User: The target is NADH dehydrogenase [ubiquinone] 1 alpha subcomplex assembly factor 3 from Pacificimonas.

Target sequence: MGLQKADAPDGAKLIAGLRGDRFVADGEARAGAFLIWPDGIADVALDDIAALDERVLAPILELDPPRDVILIGSGAAMAWPNMDVLAALRERGLGPEVMDSRAAARTYNLLVAEDRAIAALILPLR

Starting binder: MTEREKAVAAARELWREVLSKVPPGARVDQQPVFNEFKRRYKIPLPDTTIFVILVQVYLDLIS

Reply: All structures and binding outcomes here are computed, and none has been measured.

User: The first step is V28S with V52R. Binder V28 grazes target L3, Q4 and K5, and V52 rests on target E97. Does this improve or spoil binding?

Reply: It is predicted to spoil it badly, leaving no reliable binding pose. Arginine could pair with E97 but may be too large here, though V28S could also be responsible.

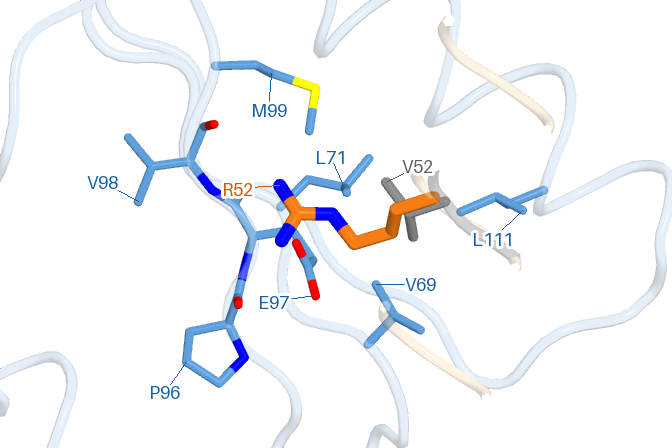
V52R overlaid on the earlier pose near target L71, E97 and M99, with the old side chain gray, the new orange and target residues blue. The close-ups each come from a single predicted structure, whose polar contacts are dashed; only those that persist from model to model count as bonds in the text.

User: Would R27Y with Y58R hurt the grip? R27 lies against target Q4 and K5 and salt-bridges D7, while Y58 contacts target L110.

Reply: Yes, severely, in the prediction: no convincing complex forms. Losing a charge pair while putting a charge beside leucine may explain it.

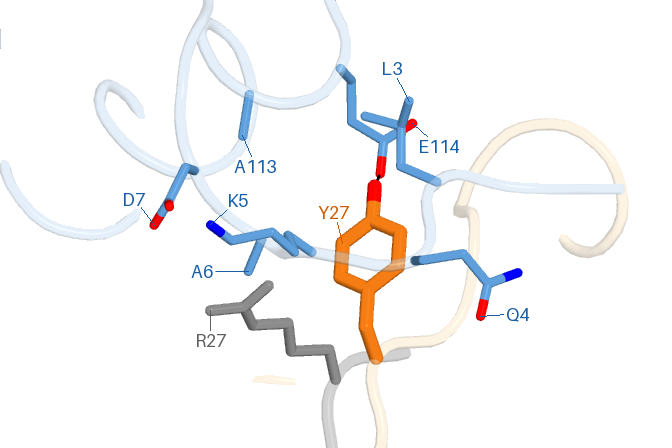
R27Y near target Q4, K5 and D7.

User: Would I regret ordering D29E with Q30G? D29 touches target Q4 near the like-charged E114. Q30 contacts target L110 and E114, with a backbone hydrogen bond to the latter.

Reply: Probably; predicted binding gets worse. Both new residues only brush target M1. Glutamate keeps the negative charge, while glycine removes a packing side chain and may loosen helix 2.

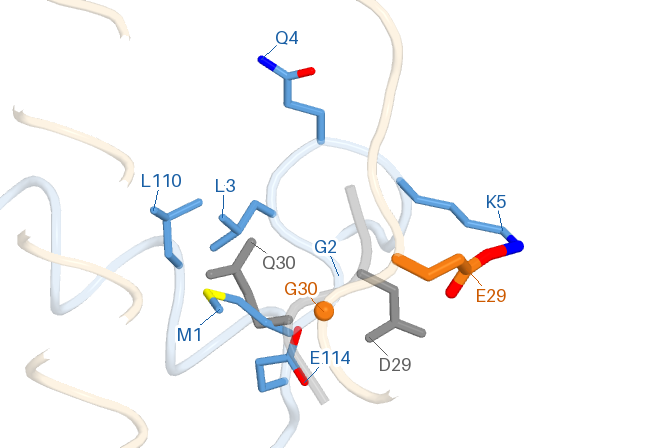
D29E and Q30G near target M1, L110 and E114.

User: Does V28Y with V52L help or harm? These valines again adjoin the target's N-terminal stretch and E97, respectively.

Reply: The predicted harm is large, with no dependable pose. Both side chains grow, so crowding is plausible at either site.

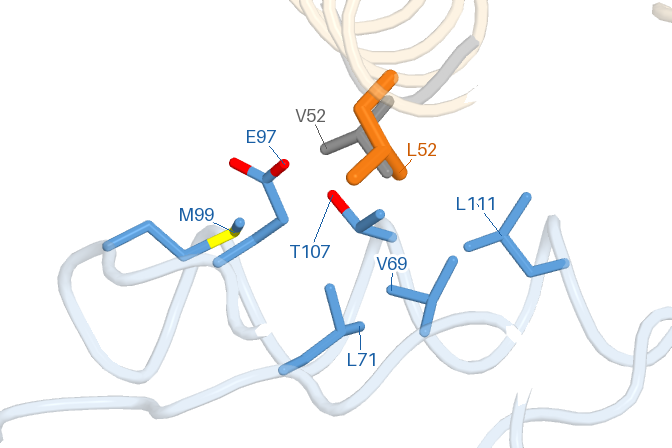
V52L near target L71, E97 and M99.

User: Would V18Y with S63R weaken binding? V18 skims target L3, and S63 has no lasting contact.

Reply: Yes, the modelled loss is severe, and the binder's placement becomes uncertain. Such sparse contacts don't explain it.

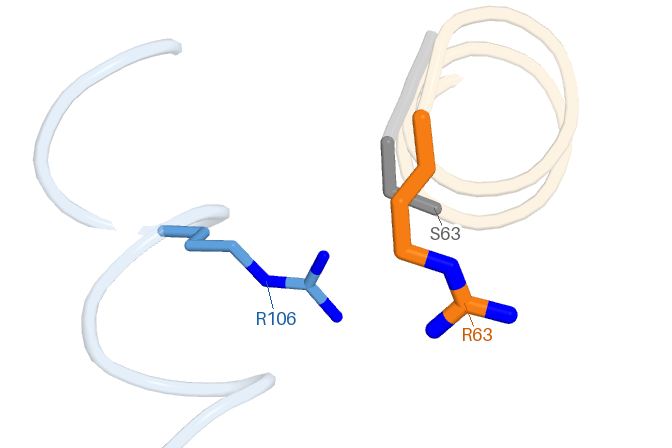
S63R near target R106.

User: Is F51Y with V55A an order I'd regret? In helix 3, F51 lies against target L111 and R116, and V55 against target T107 and L110.

Reply: No, predicted binding improves, and both changes enter the working design. Y51 keeps the same partners, while A55 only grazes target T107, L110 and L111. A smaller side chain may let the helix settle better, or tyrosine may suit the partly polar surroundings.

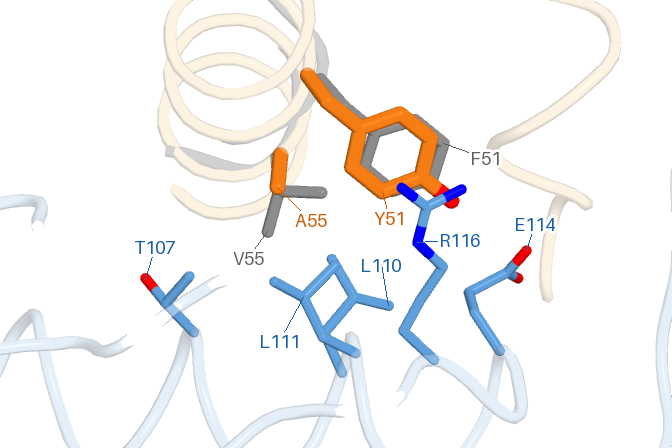
F51Y and V55A near target T107, L110, L111 and R116.

User: What does R27W with T49R do to binding? R27 bonds to target Q4 through the backbone and pairs with D7. T49 packs against and hydrogen-bonds to target E97.

Reply: It is expected to weaken it greatly, with no trustworthy pose. Tryptophan cannot keep the salt bridge, and long arginine may not reproduce threonine's close bonding.

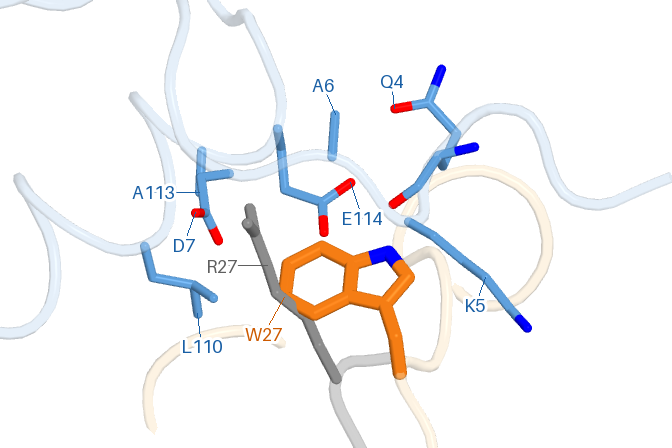
R27W near target Q4, D7 and A113.

User: Would D29R with Q30L hurt the grip? D29 makes a backbone bond with target L3 and sits near E114, while Q30 still contacts target L110 and E114.

Reply: No, it is predicted to improve it, and both join the working design. R29 salt-bridges E114, and L30 keeps the backbone bond and packing there, although binder Q31 loses its hydrogen bond to target R116. Turning repulsion into attraction likely helps, but leucine's share is unknown.

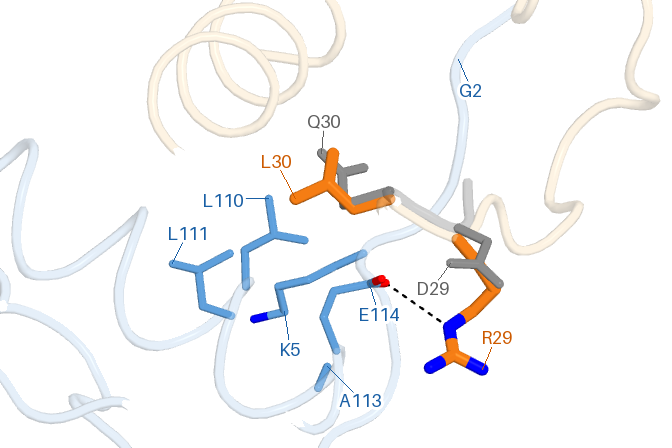
D29R and Q30L near target L110 and E114.

User: Would I regret V22I with V52H? V22 now has no stable contact, and V52 nestles against target L71 and E97.

Reply: Probably; computed binding is far worse, without a credible pose. Every larger residue tried at 52 fares this way, suggesting tight space, though each comes with a second change.

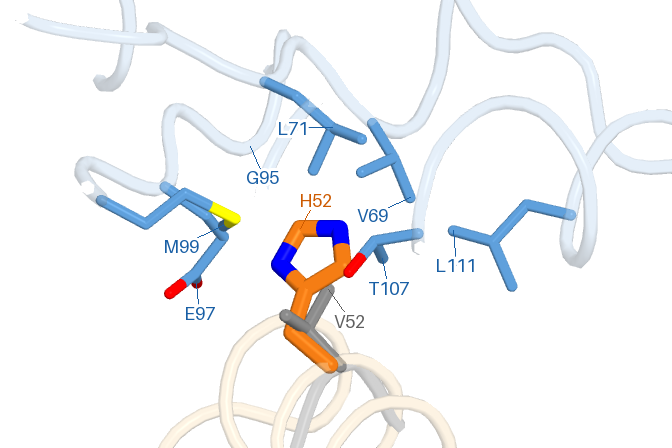
V52H overlaid on the earlier pose near target L71, E97 and M99.

User: Does A9I with N35D improve or spoil binding? Neither binder residue steadily touches the target.

Reply: Seemingly neither, by prediction, so the working design stays. Both remain off the interface, which may explain the tolerance. Binder R4 gains a salt bridge to target E97 without evident benefit.

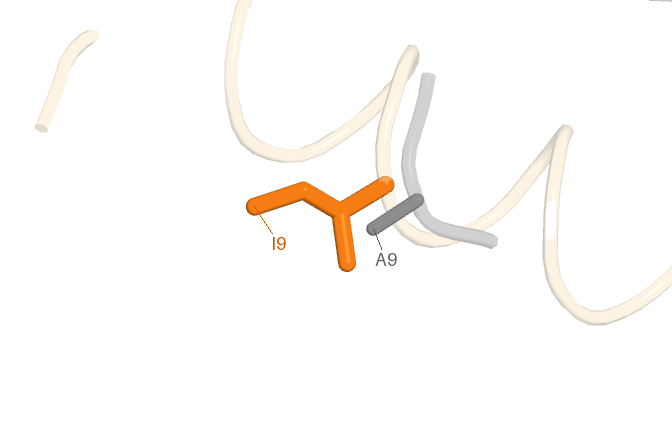
A9I, with no target residue close enough to draw.

User: Would Y51E with I62V loosen the hold? Y51 rests on target L111 and R116, while I62 has no regular partner.

Reply: Yes, predicted binding weakens. E51 salt-bridges R116 but gives up L111, binder Y58 loses target L110, and V62 stays unengaged. The aromatic ring's packing seems worth more than the charge pair.

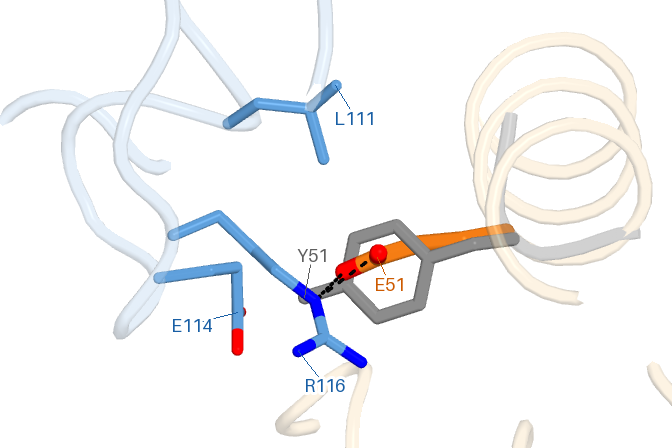
Y51E near target L111, E114 and R116.

User: Would I regret ordering V18I with A55V? V18 now lacks steady contact, and A55 lightly touches target T107, L110 and L111.

Reply: Probably; modelled binding drops. I18 stays clear, and V55 presses on those residues, but binder Y51 loses target L111 and T49 loses its backbone bond to target E97. Valine may nudge helix 3 out of place, which fits the earlier gain with alanine.

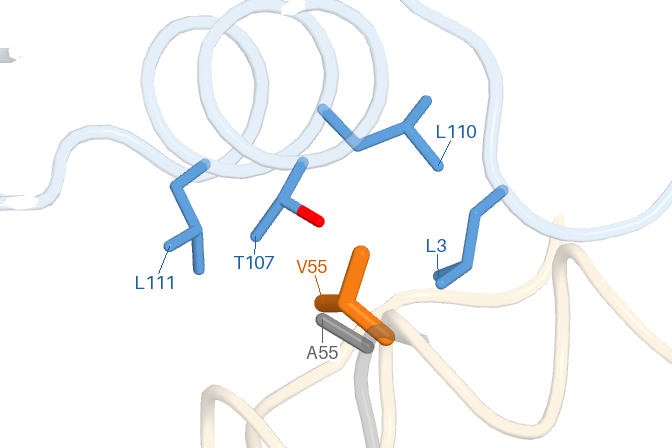
A55V near target T107, L110 and L111.

User: Does P24F with L30R help or harm? P24 is off the interface, and L30 packs against target E114 with a backbone bond.

Reply: Predicted binding suffers greatly. R30 touches target L110 and salt-bridges E114, but binder R29 loses its own bridge. The arginines may compete, or losing proline may reshape the loop, although F24 makes no steady contact.

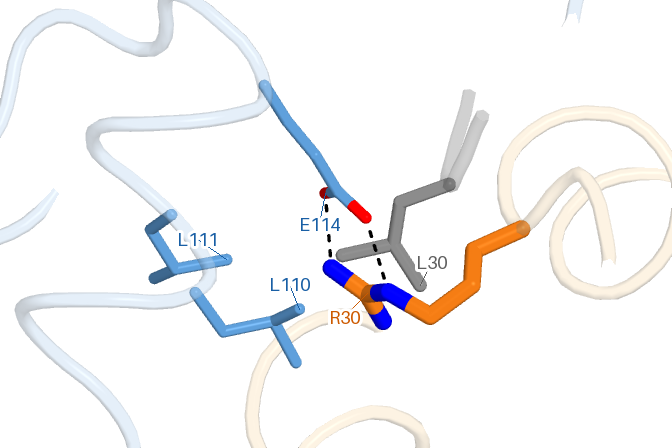
L30R near target L110, L111 and E114.

User: Would R29L with T48N hurt the grip? R29 pairs with target E114. T48 contacts target V69 and G95 and hydrogen-bonds to E97.

Reply: Yes, it is expected to weaken it. L29 merely leans on E114. N48 bonds to target R116 and the D68 backbone instead of E97, and binder T49 loses its backbone bond to E97. The new bonds apparently don't repay these losses.

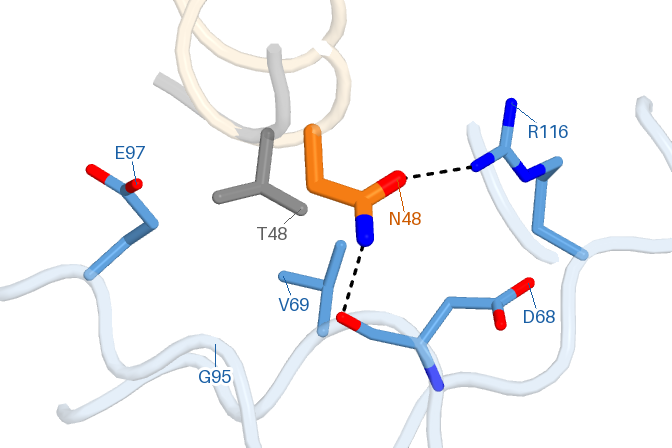
T48N near target D68, V69, E97 and R116.

User: Is R4F with R29I something I'd regret? Binder R4 just brushes target E97, and R29 salt-bridges target E114.

Reply: Probably; predicted binding falls sharply. F4 finds no steady partner, and I29 rests on target Q4. Removing positive charges near these glutamates likely contributes.

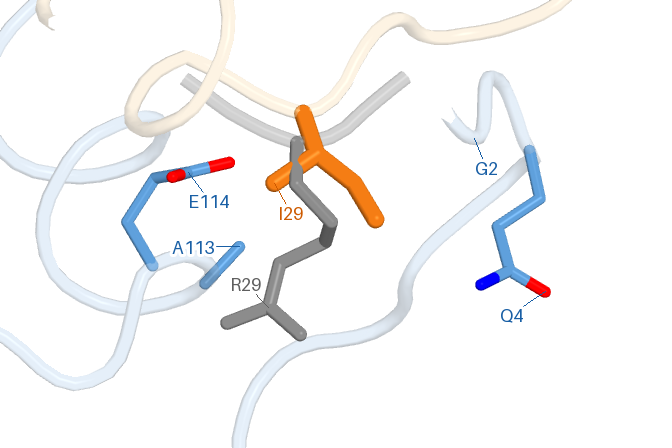
R29I near target Q4 and E114.

User: Does L19P with P23A improve or spoil binding? Neither binder residue has a lasting target contact.

Reply: It is predicted to spoil it. Both stay off the target, and binder L59 even gains target T107, so contacts don't explain the decline. Proline may disturb helix 1.

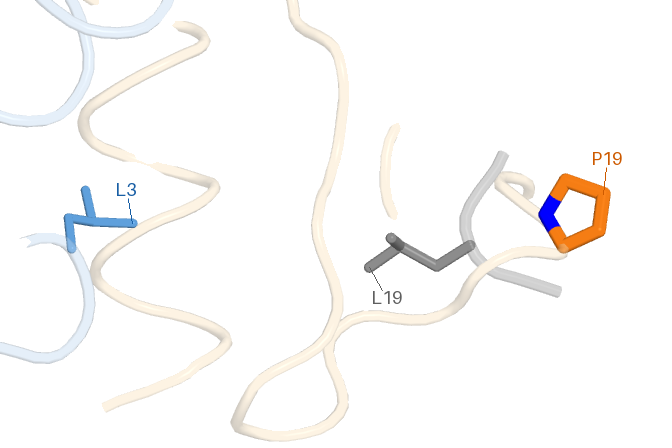
L19P near target L3.

User: Would L19M with R29D weaken the grip? L19 is away from the interface, and R29 pairs with target E114.

Reply: Yes, in the prediction. M19 remains unengaged. D29 packs against target Q4 and bonds to its backbone, but puts negative charge beside E114 again. That repulsion probably outweighs a new salt bridge between binder D60 and target R106.

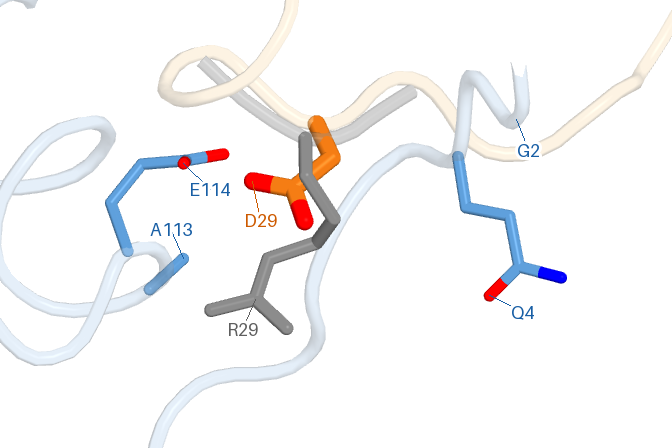
R29D near target Q4 and E114.

User: Which design is best overall, and what does this target want?

Reply: The best carries D29R, Q30L, F51Y and V55A. Its predicted binding is far better than the starting binder's, with a confidently modelled interface.

Final binder: MTEREKAVAAARELWREVLSKVPPGARVRLQPVFNEFKRRYKIPLPDTTIYVILAQVYLDLIS

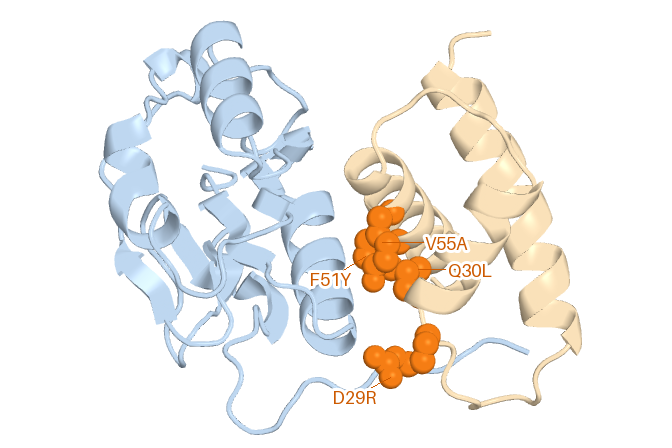
The final complex, with the target pale blue, the binder pale orange and the changed side chains as orange spheres.

The predictions favor a positive side chain at binder position 29 facing target E114, with leucine at 30 packing beside it. R27 is worth keeping, and now hydrogen-bonds to the target's A113 backbone.

Along helix 3, they favor threonines at 48 and 49 bonding to target E97, compact valine at 52 against target L71 and E97, an aromatic ring at 51 over target L111 and R116, and small alanine at 55. Binder Q56 contacts target M99, while Y58 and L59 cover target L110.

They disfavor acidic or hydrophobic residues at 29, a second arginine at 30, aromatics at 27, extra bulk at 52 or 55, proline at 19, and trading hydrophobic packing for charge at 51 or 58. Because every step combines two changes, these single-position preferences remain inferences.